Target (TIR domain-containing protein from Flavobacteriales, possibly a single domain of it): MSDYSKNIFVSYTTRNENVDKKTLEKIYKIFSKYGDVYIDLLHNDDLLHPQEKVIKKLEIADVLIVVNTKDIDKSEWVKFEIKKSKSRNIEIKYIDIDNILLENFDL

Starting binder: DILSLYRELVSLYDRAKEGYESGKISEEKFQKIVKKYQEAEKYLGQRGGDFDEKSFEKRKKSLKELIEEALQ

Backbone model:
């Protein structure tokens, strides 16, 4: 029986090459133990209005998990997602990517 | 902010779609506009690399000009 209580939005940047599709697929599987996970690179197939999907998924999120990597603070979309989450009182958790992959975190 | 840039781009697409649906823009020209829109949207939506606002504005201007030419 899966836990349906939590909508998890994963905020990330690919600026530092260590965050690619394969890594994001691993992250998806790890966080799926805790709820319904949205990762834009994996789950957005909207060819015409993809950022509207991002906004809609963020609006229903219970938690924003920021995948903490070098230069995370330079991504315009990560900055927007953090700002939006703060304005909506969505819980924000920064988790270093190595700790995610080692499953060394608490949700 | 990045969301307002996105909304500007969508507004241009909506204008082109209205022109296509009303018969003012041919299907062939509309398909070129859709491709140009998607390229600009993909640049704006990237989560890697450096976002350069001037480069985005150039893409937006090119799309706007394509739409205006198609409406003639």
């Amino acid at each position: 029986m899966s836990d349906y209580s939590k909508n998890i939005f994963v905020s990330y940047t690919t600026r530092n090459e260590n965050v690619d599709k394969k890594t994001l697929e691993k992250i998806y599987k790890i966080f799926s133990k805790y709820g319904d996970v949205y990762i834009d690179l994996l789950h957005n197939d909207d060819l015409l209005h993809p950022q509207e999907k991002v906004i809609k998924k963020l609006e229903i999120a219970d938690v924003l998990i920021v995948v903490n990597t070098k230069d995370i603070d330079k991504s315009e979309w990560v900055k927007f997602e953090i700002k939006k989450s703060k304005s909506r009182n969505i819980e924000i958790k920064y988790i270093d990517i190595d700790n995610i992959l080692l499953e060394n975190f608490d949700l | 902010d990045i969301l307002s840039l996105y909304r500007e781009l969508v507004s241009l697409y909506d204008r082109a779609k209205e022109g296509y649906e009303s018969g003012k823009i041919s299907e062939e020209k509309f398909q070129k506009i859709v491709k140009k829109y998607q390229e600009a949207e993909k640049y704006l939506g990237q989560r890697g690399g450096d976002f350069d606002e001037k480069s985005f504005e150039k893409r937006k201007k090119s799309l706007k000009e394509l739409i205006e030419e198609a409406l003639q």

All structures and outcomes here were computed, not measured, with each effect judged by comparing how the predicted interfaces scored.

## Trial 1

The binder changes V10Y, Y37R and Q38M together scored below the starting design. In helix 2, Y37 and Q38 had packed against target L48 and hydrogen-bonded to the backbones of L48 and L47, respectively. Neither replacement kept a steady contact, and binder Y13 also left the target. In helix 1, the larger Y10 packed on target H49 and P50, but this and a few other gains apparently did not offset the weaker grip on that loop.

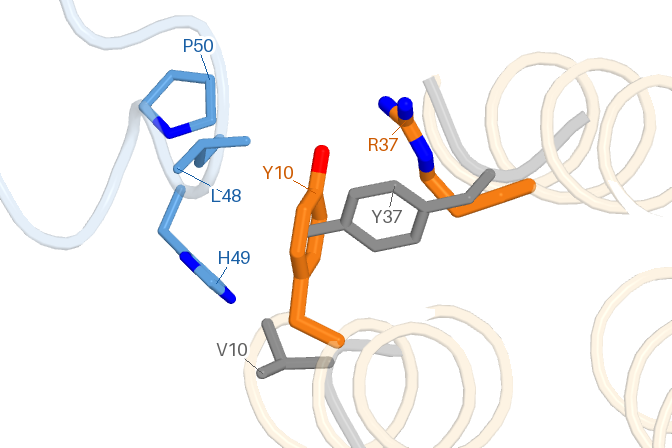
V10Y and Y37R near target L48, H49 and P50, with old side chains gray, new ones orange and target residues blue. Each close-up shows one of several predicted models, with close polar atoms joined by dashes; the text counts only contacts that most of the models share.

## Trial 2

With L44N, R47V and G49D, the binder was far inferior by the score, and the model could not place it reliably. Loop residue R47 had formed a salt bridge with target E81, packed on Y12 and made backbone hydrogen bonds to T13 and T14. Valine lacks arginine's charge and reach, a plausible cause. However, the backbones of binder L44 and G49 had also bonded to target W77 and R15, so any of the three could have mattered.

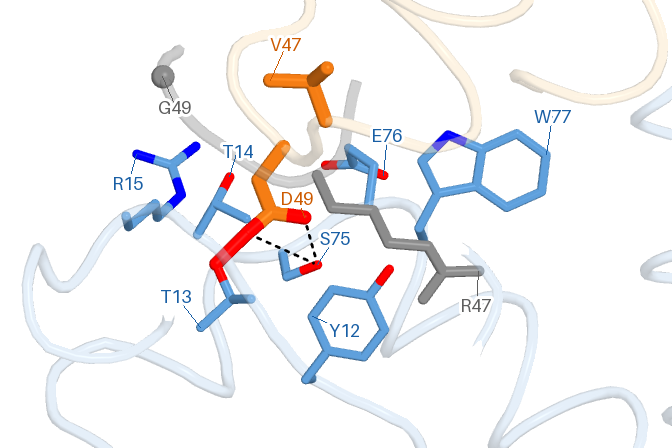
R47V and G49D with target Y12 to R15 and S75 to W77.

## Trial 3

Q38K alone scored far below the starting design. Glutamine had donated a hydrogen bond to the backbone of target L47 and rested against L48. The longer, charged lysine may have fitted poorly in this design, but no dependable complex emerged to show why.

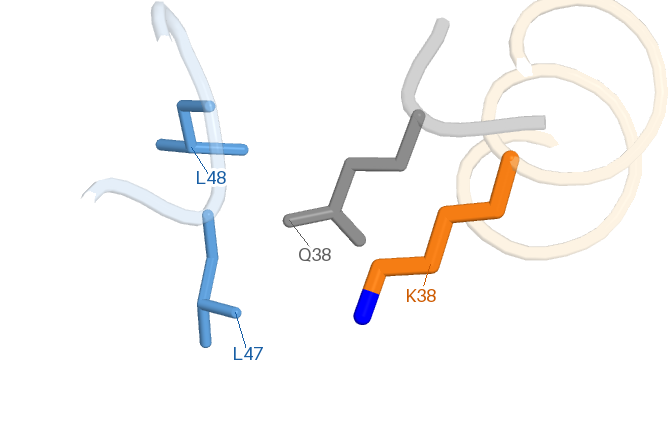
Q38K beside target L47 and L48.

## Trial 4

G48E, in the binder's loop, left the score essentially level. Glutamate kept the backbone hydrogen bond to target T14 and added packing there, while binder Y37 gained packing and a hydrogen bond with target H49. Binder G49 lost its backbone bond to target R15, perhaps cancelling the gains. The change was not kept.

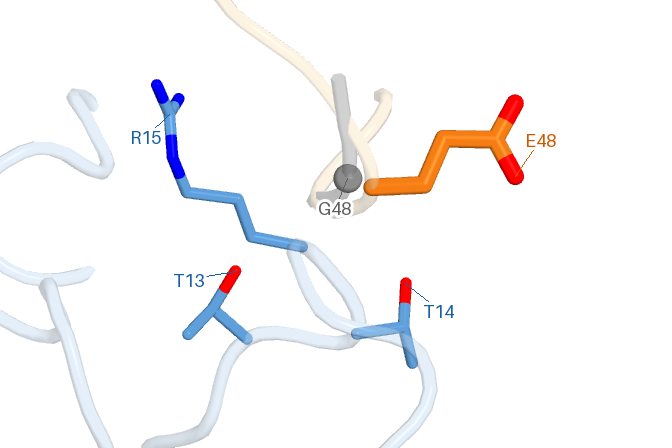
G48E beside target T13, T14 and R15.

## Trial 5

Combining Y13F, E41D and Q46K gave a design far inferior by the score, with no trustworthy placement. Binder Y13 had packed on target L48 and H49, and phenylalanine kept its ring but not its hydroxyl. E41 had packed on target P50 and hydrogen-bonded to Q51, which the shorter aspartate might not reach. Q46 had only grazed target W77. The effects could not be separated.

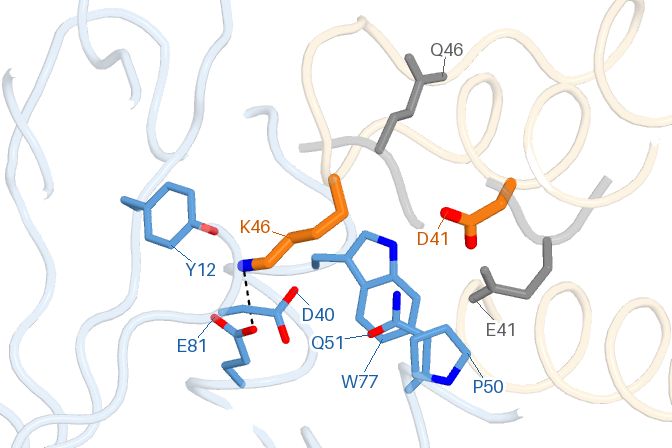
Q46K and E41D with target Y12, D40, P50, Q51, W77 and E81.

## Trial 6

G48D scored above the starting design and became the best design so far. The residue's backbone hydrogen bond moved from target T14 to R15, and binder Y37 gained packing and a hydrogen bond with target H49. G48E had produced the same Y37 contacts without benefit, so the difference more likely lay in the loop. The shorter aspartate may have favored a backbone shape suited to R15, with which it formed no salt bridge.

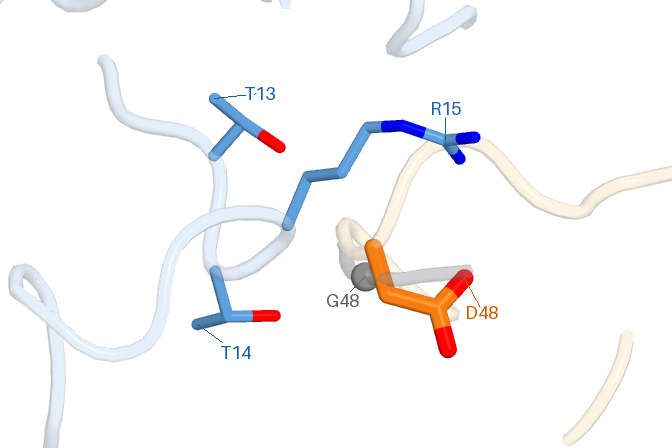
G48D beside target T13, T14 and R15.

## Trial 7

A variant carrying D14E, D48G and I67V was inferior by the score to the best design so far. The restored glycine bonded to target T14 instead of R15, and binder Y37 lost its contacts with target H49. The longer E14 in helix 1 reached H49 with a hydrogen bond, while position 67 in helix 3 had no steady contact before or after. Undoing G48D was the likeliest cause.

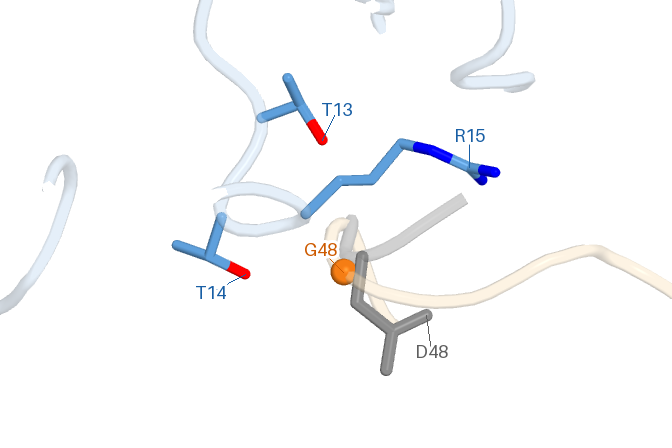
D48G beside target T13, T14 and R15.

## Trial 8

I2K, G45I and R47K put the score far below the best design so far and left the binding position uncertain. Binder I2 had packed on target E76, W77 and F80, a largely aromatic patch poorly suited to a charged lysine. G45 had lain close to target Q51 and W77, where isoleucine might crowd. K47 kept the charge but lacked arginine's broad hydrogen-bonding group. Each was a possible cause.

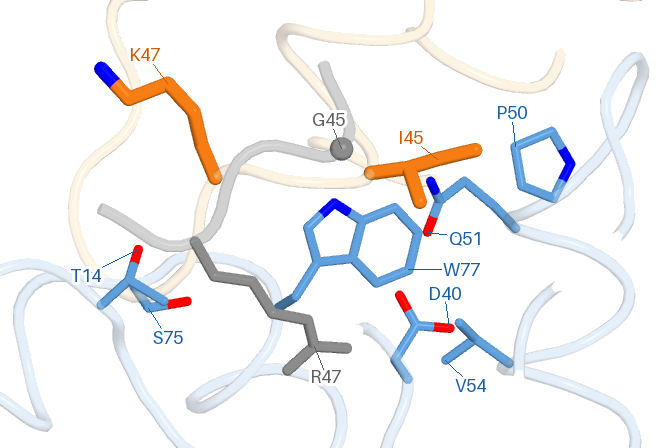
R47K and G45I, overlaid on the earlier design's pose, with target T14, D40, P50, Q51, V54, S75 and W77.

## Trial 9

The set Y6L, Y13R and D48E also scored far below the best design so far, and no reliable complex was predicted. It removed two helix 1 rings: Y6 had packed on target Q51 and E52, and Y13 on L48 and H49. It also replaced the aspartate whose backbone bonded to target R15. Since glutamate at 48 had been tolerated in trial 4, the lost tyrosines were the stronger suspects.

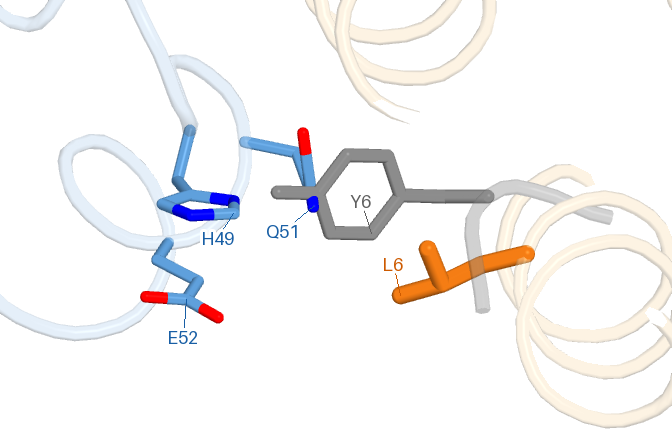
Y6L beside target H49, Q51 and E52.

## Trial 10

After V10T, Y37L and E41R, the design was far inferior by the score and had no settled position on the target. Binder Y37 had packed on target L48 and H49 and hydrogen-bonded to both, which leucine's side chain cannot do. E41R reversed a charge next to target P50, while V10 had only brushed H49. As in trial 1, losing Y37 was a plausible but unisolated cause.

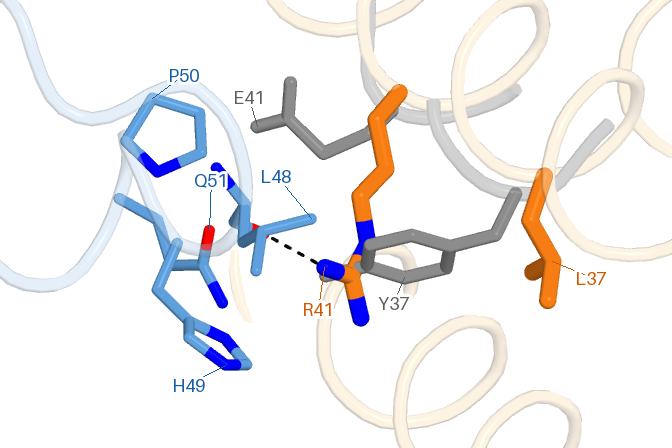
E41R and Y37L with target L48, H49, P50 and Q51.

## Trial 11

L3I, R47I and G49H together scored far below the best design so far, without a credible docked structure. Binder L3 had packed on target I55 and F80, and isoleucine kept its hydrophobicity but altered its shape. I47 could not form the salt bridge to target E81, and H49 added bulk where glycine's backbone had bonded to target R15. The loop changes were the more drastic and probably mattered more.

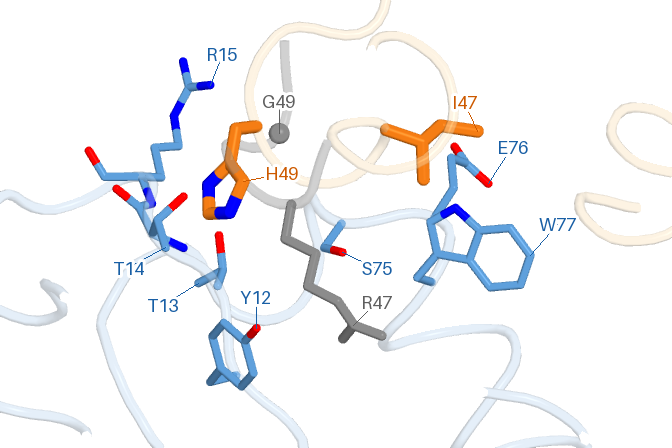
R47I and G49H, overlaid on the earlier design's pose, with target Y12 to R15 and S75 to W77.

## Trial 12

On its own, Y6R was far inferior by the score. The tyrosine had packed against target Q51 and E52. Arginine might have paired with E52, yet the model found no convincing placement. Together with the Y6L variant, this suggested that the site favors a flat ring over a flexible or aliphatic side chain.

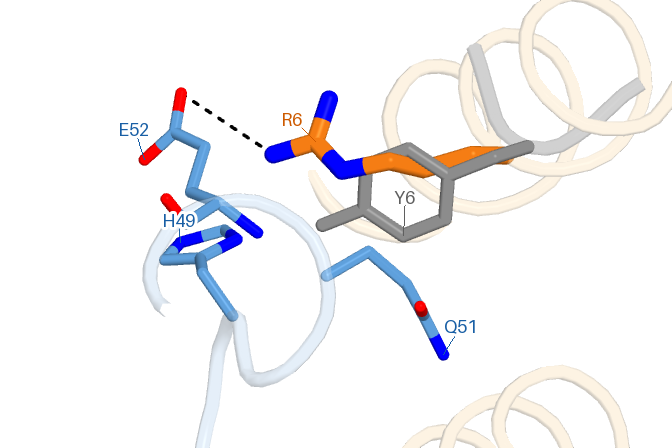
Y6R beside target H49, Q51 and E52.

## Trial 13

Q38K, L44I and K60M made the design superior by the score, and all three were carried forward. K38 gave up the hydrogen bond to target L47, I44 kept the backbone bond to target W77, and M60 in helix 3 made no steady contact. Binder Y37 stopped packing on target H49, but Y6 gained that packing and hydrogen bonds to the H49 and Q51 backbones, possibly explaining the improvement. Q38K had fared badly alone in trial 3, so its effect evidently depended on the surrounding sequence.

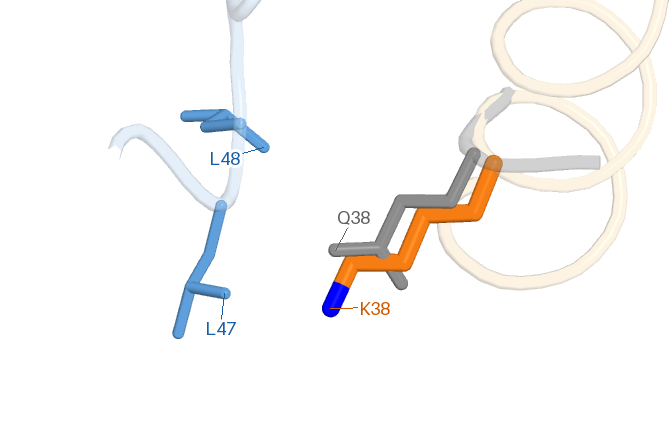
Q38K beside target L47 and L48.

## Trial 14

With R7E, K38Q and R47P, the score fell far below the best design so far, and the complex could not be modelled with confidence. R7E put a like charge opposite target E52, formerly its salt-bridge partner. Proline at 47 removed the salt bridge to target E81, arginine's packing on Y12 and W77, and a backbone NH. K38Q merely restored a previously tolerated residue, so the lost arginines were the likelier causes.

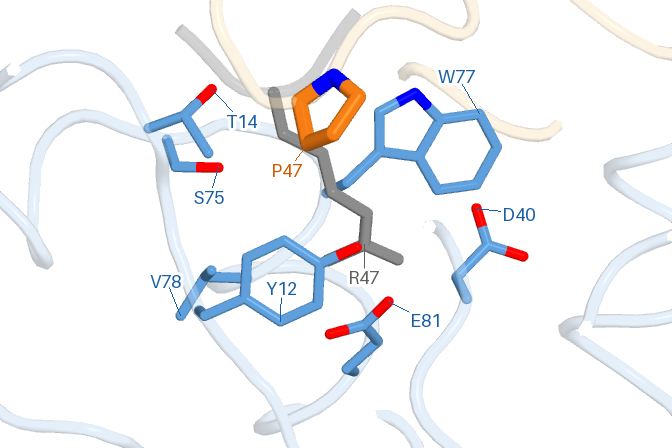
R47P with target Y12, T14, D40, S75, W77, V78 and E81.

## Trial 15

The combination of V10S, G49Y and D50Q was far inferior by the score. Binder D50 had formed a salt bridge with target R15, which neutral Q50 and bulky Y49 only skimmed. S10 traded packing on target H49 for a hydrogen bond. Binder Y6, Y13 and E41 also lost contacts with target E52, H49 and Q51, respectively. The missing charge pair probably contributed, though it was not tested alone.

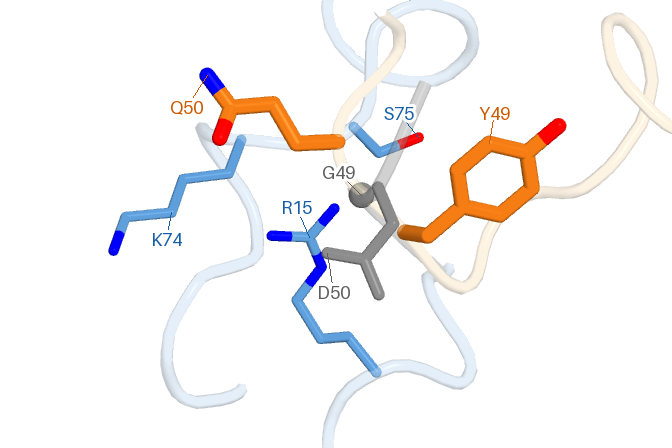
G49Y and D50Q with target R15, K74 and S75.

## Trial 16

E41S, K42N and E57N scored above the best design so far and were kept. The small S41 gave up glutamate's hydrogen bond to target Q51 and most of its packing on P50. Positions 42 and 57 had no steady target contact before or after. Binder Y6, V10 and R47 each lost a contact as well, so the contacts did not explain the gain.

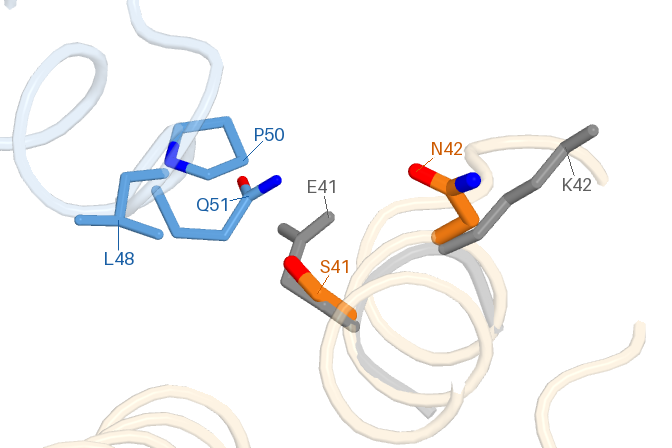
E41S and K42N with target L48, P50 and Q51.

## Final design

The best design overall came from trial 16. It carried Q38K, E41S, K42N, L44I, G48D, E57N and K60M, scored far above the start and had a confidently predicted interface.

Final sequence: DILSLYRELVSLYDRAKEGYESGKISEEKFQKIVKKYKEASNYIGQRDGDFDEKSFNKRMKSLKELIEEALQ

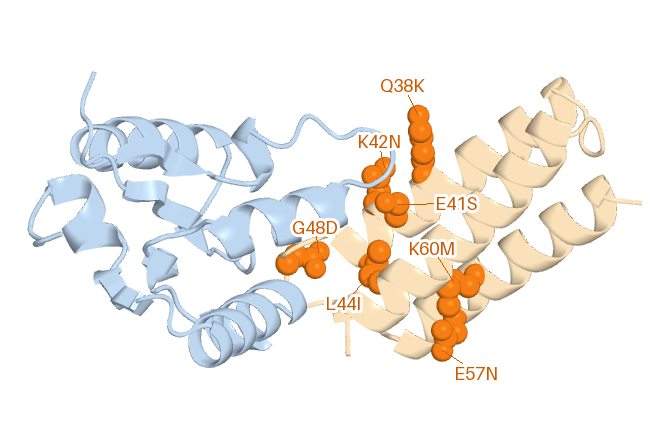
The whole final complex, with the target pale blue, the binder pale orange and side chains that differ from the start as orange spheres.

## What the target wants

The predictions favored hydrophobic side chains at binder positions 2 and 3, against target W77, F80 and I55. They favored tyrosines at 6, 13 and 37 along target L48 to Q51, where rings packed and Y6 and Y37 also hydrogen-bonded. In the binder's loop, they favored aspartate at 48, with its backbone bonded to target R15. Three salt bridges completed the pattern: binder R7 to target E52, R47 to E81 and D50 to R15.

Of these preferences, only Y6 and D48 were supported by single changes, and the rest were inferred from contacts and combined changes. Positions 38 and 41 could give up their hydrogen bonds in a suitable background. The predictions argued against replacing the three tyrosines or R47 (even with lysine), putting a charge at 2, removing the charge at 50, or adding bulk at G45 or G49.